# Mutating a minibinder against a DUF3572 domain

The surface covered here belongs to a DUF3572 domain-containing protein from Sphingomonadales. It is mostly helical, a hydrophobic patch bordered by polar and charged side chains. The binder is an 84-residue miniprotein. Nothing here is tested at the bench: all structures and effects on binding come from computation.

Target sequence: MRPEHPDGKQQAPANGEEAGTLALMALAWTLNDERRAERLLALTGLDADALRAGIGNPATLRAVLEFLADHEPDLIGCADALGIEPTALVAARWELGR

Starting binder: MDYFERIAEKQMRKIKNPRAYEIIEKLGEEAKKKGKNEIAYPIINIYILIIRLVEKEGDEGSEEVIEEIIEEAKEEIEKIFKSQ

The two are predicted to dock like this:
């Protein structure tokens, strides 16, 4: 049985599928604090309908990562919570923006 | 216990709609039984939070929207369960 990810999926994302998964984790983390969630929704313009559609939408997921990249304390906090480096979240944003 | 599993269990207790709570709980239990919880729980978490957003704004019609969201959650999680 070979790994699902071509470049070692247990670490930083190396492709769009892993980047999307990481972005979903970042979205979940962001929404789990009311103040962060309010900032995300206000700054991105996302609402419940857009979040529903966004689970499979790279543009929506990239917007979440852009929000984190623009707010360094949240970027660092998210990375700490997920057990990854902040650079992994930056890389995921790049992968989704290609 | 997985990080997103712990957070999801905390957040789902704030769901007011009993059917939504029951369905979310069942999806989480099934994900754990199938060994898919690492992939499933971030998504389950997002659906919990979407349901809570709808309940927070909860005017006329929110129960119908929540039923739609529950069906969407089932569909997304079933895709994970069917992965080969």
């Amino acid at each position: 049985m070979r790994p699902e990810h071509p470049d070692g999926k247990q670490q930083a994302p190396a492709n769009g599928e892993e980047a999307g998964t990481l972005a979903l984790m970042a979205l979940a983390w962001t929404l789990n604090d009311e103040r962060r969630a309010e900032r995300l929704l206000a700054l991105t313009g996302l609402d419940a309908d857009a979040l529903r559609a966004g689970i499979g939408n790279p543009a929506t997921l990239r917007a979440v990562l852009e929000f984190l990249a623009d707010h360094e304390p949240d970027l660092i906090g998210c990375a700490d919570a997920l057990g990854i480096e902040p650079t992994a979240l930056v890389a995921a944003r790049w992968e989704l923006g290609r | 216990m997985d990080y997103f599993e712990r957070i999801a269990e905390k957040q789902m207790r704030k769901i007011k709609n009993p059917r939504a709570y029951e369905i979310i709980e069942k999806l989480g239990e099934e994900a754990k039984k199938k060994g898919k919880n690492e992939i499933a729980y971030p998504i389950i978490n997002i659906y919990i939070l979407i349901i809570r957003l709808v309940e927070k704004e909860g005017d006329e019609g929110s129960e119908e929207v929540i039923e739609e969201i529950i069906e969407e959650a089932k569909e997304e999680i079933e895709k994970i369960f069917k992965s080969q």

Binder helix 1 lies against target M25, A28, W29 and N32. Helix 3 runs across target L24, L27, L31, L51 and I55, while helix 4 faces target R52. Mutations always refer to the binder and are made on the current lead, initially the starting sequence.

## 1. F4V + E68Y

Relative to the current lead, F4V + E68Y seems to strongly disfavor complex formation in the model. In the lead, F4 on helix 1 covers target M25, A28 and L82, and E68 on helix 4 forms a salt bridge with target R52. Valine has less reach and tyrosine lacks the charge, but the new complex is too uncertain to show what either does.

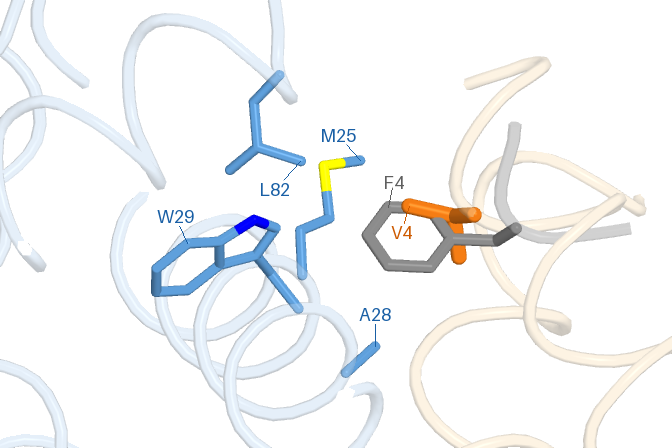
F4V beside target M25, A28, W29 and L82, with the old side chain gray, the new one orange and target residues blue. Each close-up shows one of several predicted models, with close polar atoms joined by dashes; some don't hold up in repeat predictions, and the text doesn't count them.

## 2. I50F + I69F

I50F + I69F is predicted to be a much weaker binder than the current lead. On helix 3, I50 touches target L51 and R52, whereas F50 keeps only R52. On helix 4, F69 meets that arginine as I69 does. Helix 1 loses contacts with target N32 and A81, suggesting that the added bulk shifts the binder.

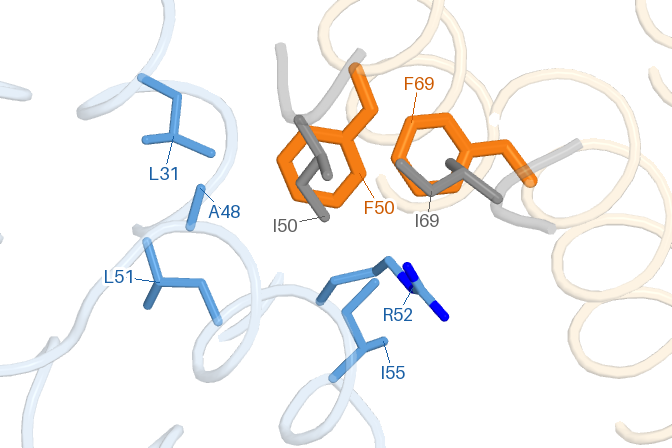
I50F + I69F with target L31, A48, L51, R52 and I55.

## 3. P42K + E72Q

The predicted affinity of P42K + E72Q probably sinks far below the current lead's. Lysine brings a charge to where P42 of helix 3 rests on target M25, and glutamine removes the charge that pairs E72 of helix 4 with target R52. Either could hurt, but no reliable arrangement of the complex emerges.

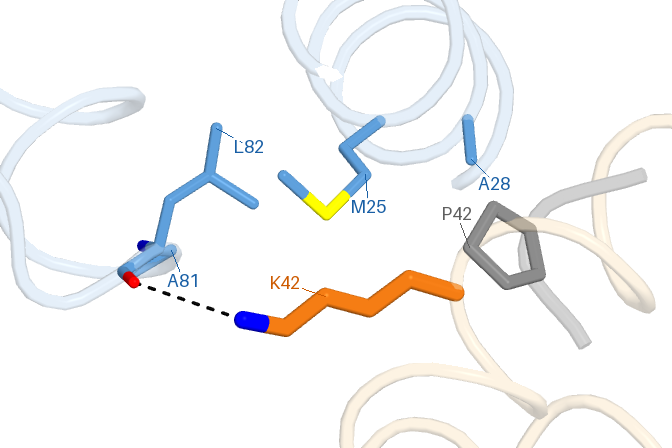
P42K with target M25, A28, A81 and L82.

## 4. E68Q + E72P

In simulations, E68Q + E72P binds far less favorably than the current lead. Both salt bridges to target R52 disappear: Q68 only grazes it, and P72 makes no lasting contact. The arginine probably needs an acidic partner, though proline may also distort helix 4.

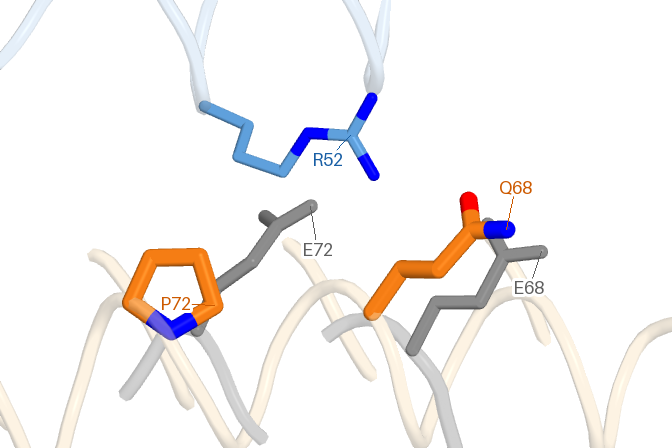
E68Q + E72P with target R52.

## 5. Y3V + L53I

Y3V + L53I is expected to lower affinity sharply. Y3 on helix 1 lies against target W29 and A81, but valine only brushes A81. On helix 3, L53 reaches target L41, whereas isoleucine merely skims A48 and L51. Both replacements branch close to the backbone and seem to cover these surfaces poorly.

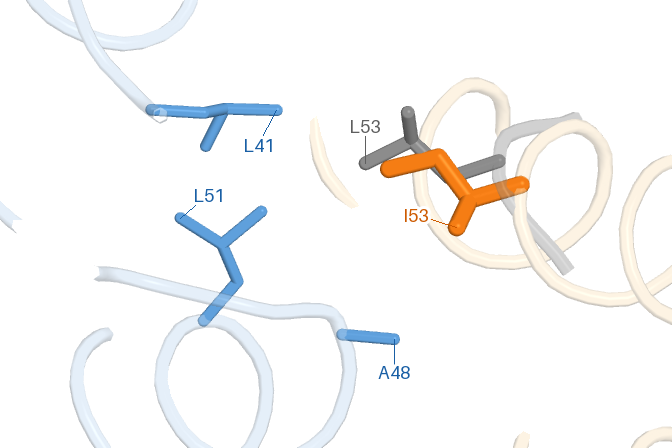
L53I with target L41, A48 and L51.

## 6. Y47F + L49N

In the model, Y47F + L49N seems to favor complex formation relative to the current lead. Both sit on helix 3. F47 keeps tyrosine's contact with target I55. N49 still touches target L31 and turns leucine's packing against target N32 into a hydrogen bond, plausibly a better match for that amide. Binder K56 also gains a salt bridge to target E34. The two mutations cannot be credited separately, and both carry forward in the new lead.

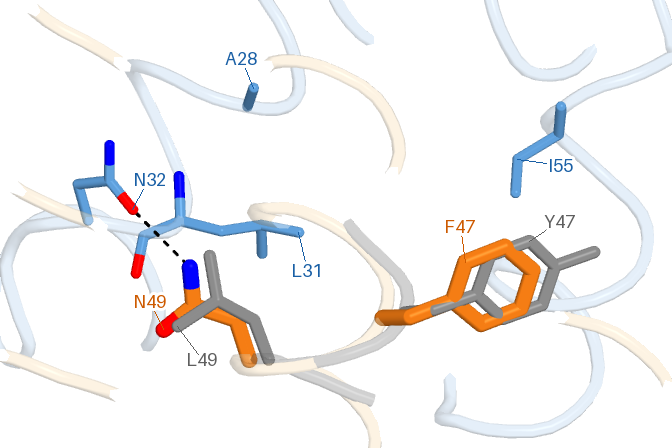
L49N + Y47F with target A28, L31, N32 and I55.

## 7. N49L + I50V

N49L + I50V is modelled as a much weaker binder than the current lead. Restoring leucine keeps the contact with target L31 but removes this position's hydrogen bond to target N32. The shorter V50 holds target R52 and loses L51, so thinner hydrophobic packing may add to the cost.

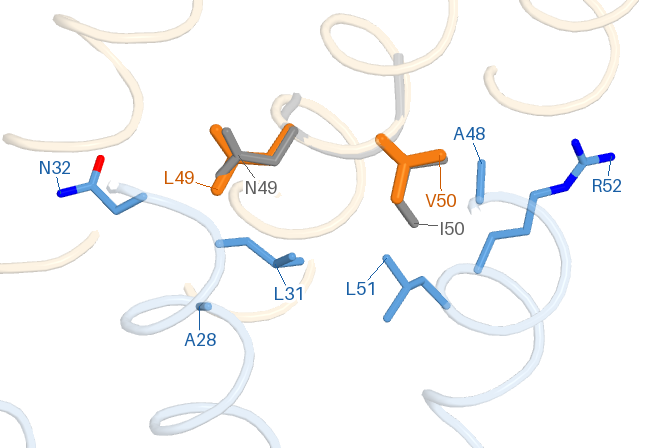
I50V + N49L with target A28, L31, N32, A48, L51 and R52.

## 8. F4G + K56M

The computed affinity of F4G + K56M probably falls far below the current lead's. Glycine gives up the ring's contacts with target M25, A28, W29 and L82. On helix 3, methionine drops K56's salt bridges to target E34 and E38, although the binder's own R52 picks up E34. That partial compensation points to the missing ring as the likelier cause.

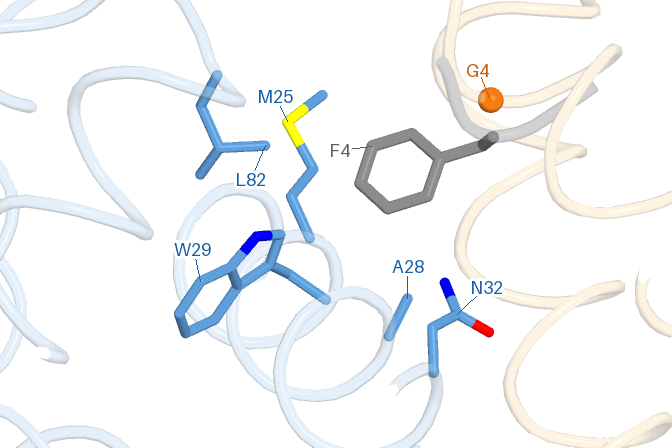
F4G with target M25, A28, W29, N32 and L82.

## 9. N45A + I50L

In simulations, N45A + I50L binds much less favorably than the current lead. On helix 3, alanine cannot make N45's hydrogen bond to target N32 and just grazes A28. L50 keeps isoleucine's partners, target L51 and R52, but binder I46 loses target I55. Leucine's different shape may unsettle its neighbors, though the blame cannot be divided.

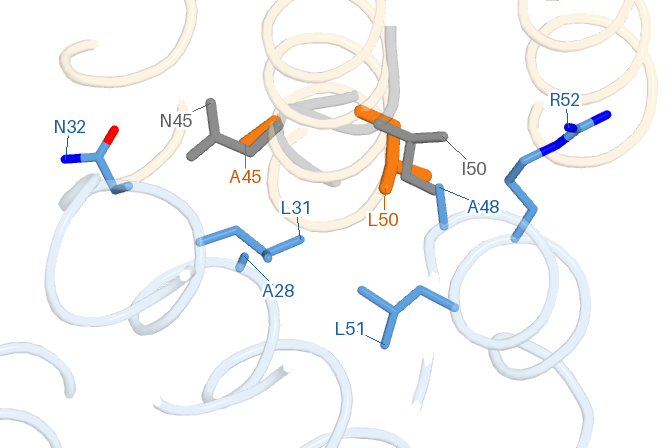
I50L + N45A with target A28, L31, N32, A48, L51 and R52.

## 10. N49S + K56L

N49S + K56L is expected to leave affinity about intact, and the lead is unchanged. Serine touches target L31 without asparagine's hydrogen bond to N32, and leucine gives up the salt bridges to target E34 and E38. Neither interaction appears essential, which casts more suspicion on I50V in design 7 and F4G in design 8.

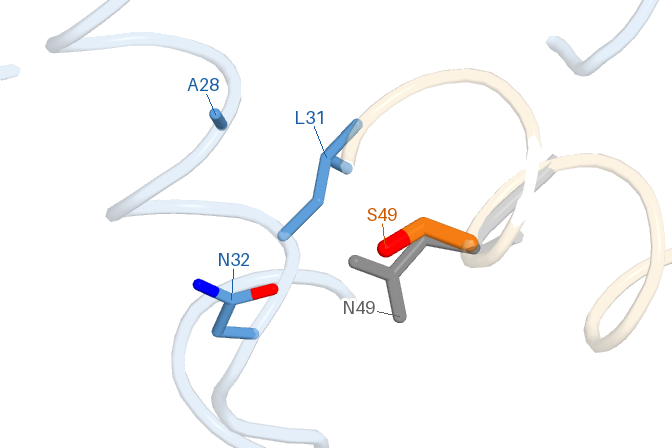
N49S with target A28, L31 and N32.

## 11. Y3H + I46F

Relative to the current lead, Y3H + I46F seems to disfavor the modelled complex. H3 preserves tyrosine's contact with target W29 and hydrogen bond to N32. On helix 3, I46 nestles among target L24, L27, A28 and I55, and phenylalanine trades A28 for L51. The ring may fit less well, but the contacts give no clear explanation.

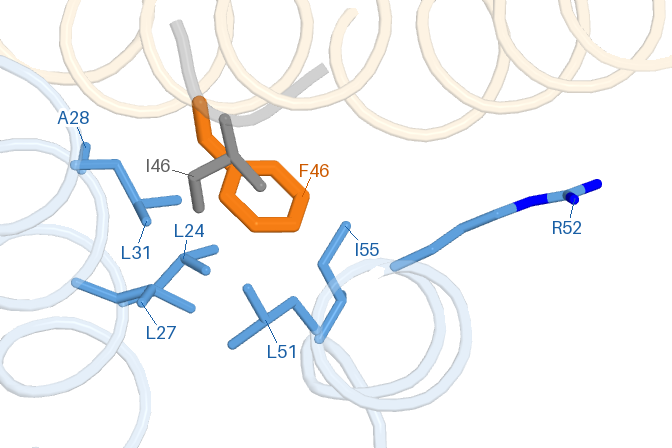
I46F with target L24, L27, A28, L31, L51, R52 and I55.

## 12. N45M + K56E

N45M + K56E is predicted to be about as effective a binder as the current lead, which stays in place. M45 loses the hydrogen bond to target N32 and only brushes it and A28. E56 replaces an attraction to target E34 with a like charge. Both positions seem tolerant, making I50L the likelier problem in design 9.

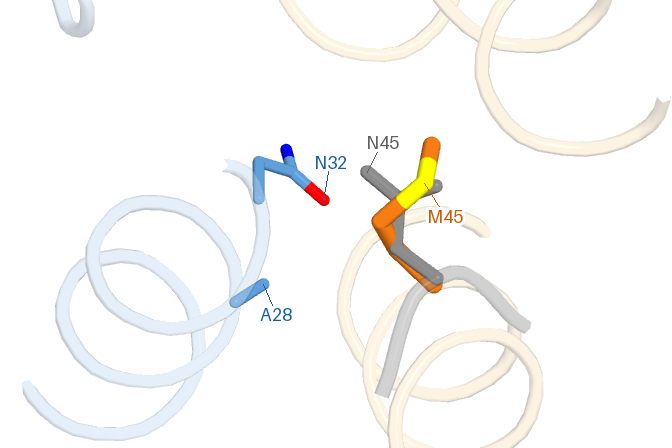
N45M with target A28 and N32.

## 13. F47Y + I69D

The modelled affinity of F47Y + I69D probably sinks below the current lead's. Y47 touches target I55, as phenylalanine does. D69 exchanges isoleucine's packing against target R52 for a salt bridge, but binder E68 loses its own. The extra acid may simply compete for the arginine while sacrificing nonpolar contact.

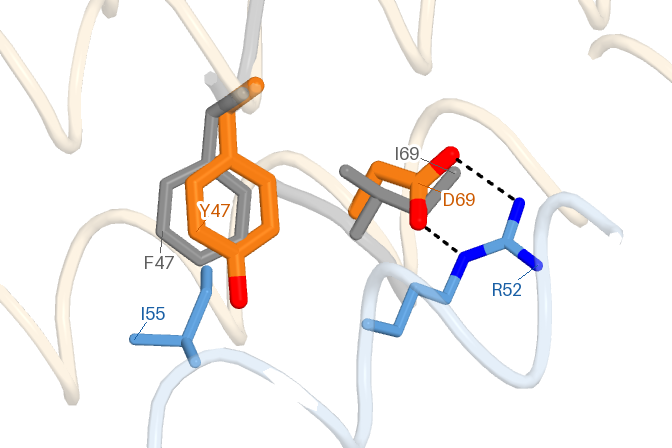
F47Y + I69D with target R52 and I55.

## 14. Y3E + E72M

In simulations, Y3E + E72M binds far less favorably than the current lead. E3 loses target W29 and the hydrogen bond to N32, leaving a faint contact with A81. M72 lies against target R52 but cannot form glutamate's salt bridge. With an aromatic contact and a charge pair gone together, both ends of the interface probably suffer.

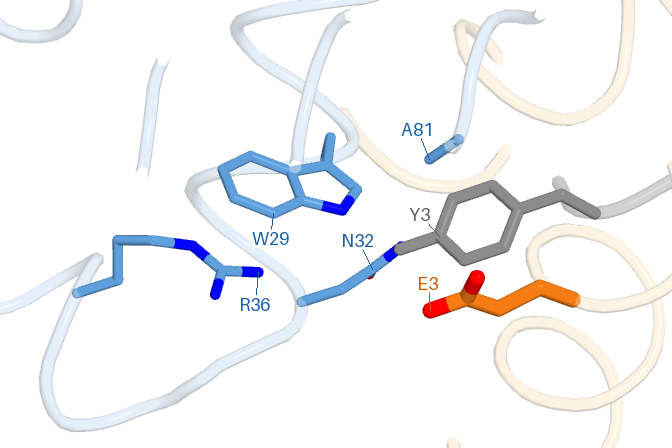
Y3E with target W29, N32, R36 and A81.

## 15. I69Q + E72R

I69Q + E72R is expected to lower affinity greatly. Both new side chains make only glancing contact with target R52, replacing isoleucine's packing and glutamate's salt bridge. Binder E68 loses its bridge too. A positive charge at position 72 probably suits this neighborhood poorly.

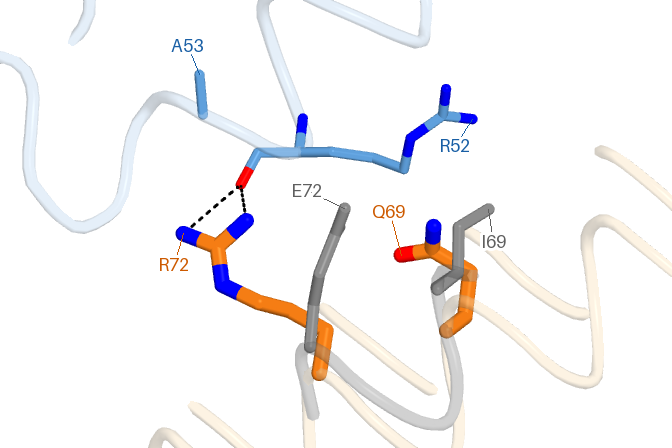
I69Q + E72R with target R52 and A53.

## 16. N45H + V65R

Relative to the current lead, N45H + V65R seems to favor the modelled complex. H45 retains the hydrogen bond to target N32. On helix 4, V65 hardly reaches target R52, while the longer arginine forms a salt bridge with target D49, despite lying near R52's like charge. Binder K14 also gains a hydrogen bond to the backbone of target N32. The new charge pair is a plausible contributor, though neither mutation is tried alone. Both are kept.

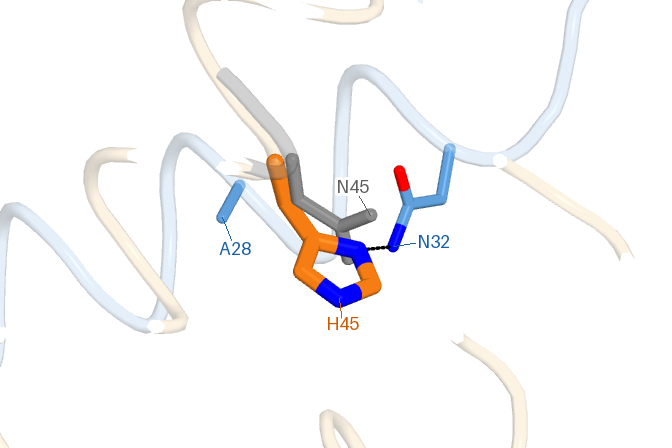
N45H with target A28 and N32.

## What this target wants

The best design is design 16, carrying N45H + Y47F + L49N + V65R. It is predicted to bind far better than the starting sequence, with a confidently modelled interface.

Final binder: MDYFERIAEKQMRKIKNPRAYEIIEKLGEEAKKKGKNEIAYPIIHIFINIIRLVEKEGDEGSEERIEEIIEEAKEEIEKIFKSQ

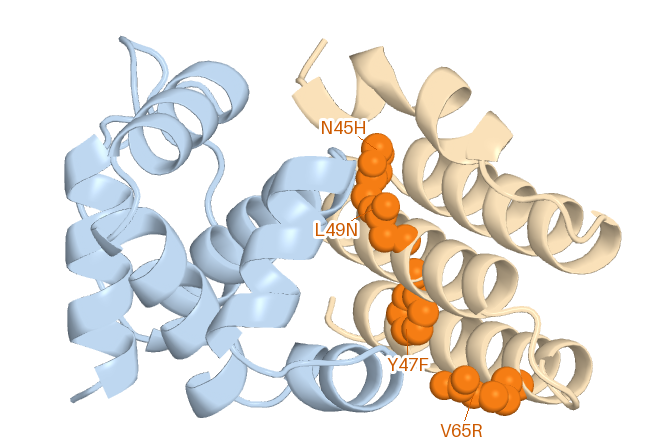
The final complex, with the target pale blue, the binder pale orange and side chains that differ from the start as orange spheres.

Because mutations come in pairs, preferences at single positions are inferences. The predictions favor aromatic rings at binder positions 3 and 4, covering target M25, A28, W29, A81 and L82. On helix 3, they favor keeping P42, I43, I46, F47, I50 and L53 against the hydrophobic patch. Shape seems to matter most clearly at position 50, where every design replacing isoleucine fares much worse.

Target N32 is well served by hydrogen-bonding side chains such as H45 and N49, although both positions tolerate some substitution. The charge at binder position 56 appears dispensable. Around target R52, the predictions favor glutamates at binder positions 68 and 72 with isoleucine at 69, and an arginine at 65 that reaches target D49.

The changes to avoid, on these predictions, are shrinking the helix 1 aromatics, putting rings at binder positions 46 or 50, adding charge at 42, replacing I69, and removing the acids that face target R52.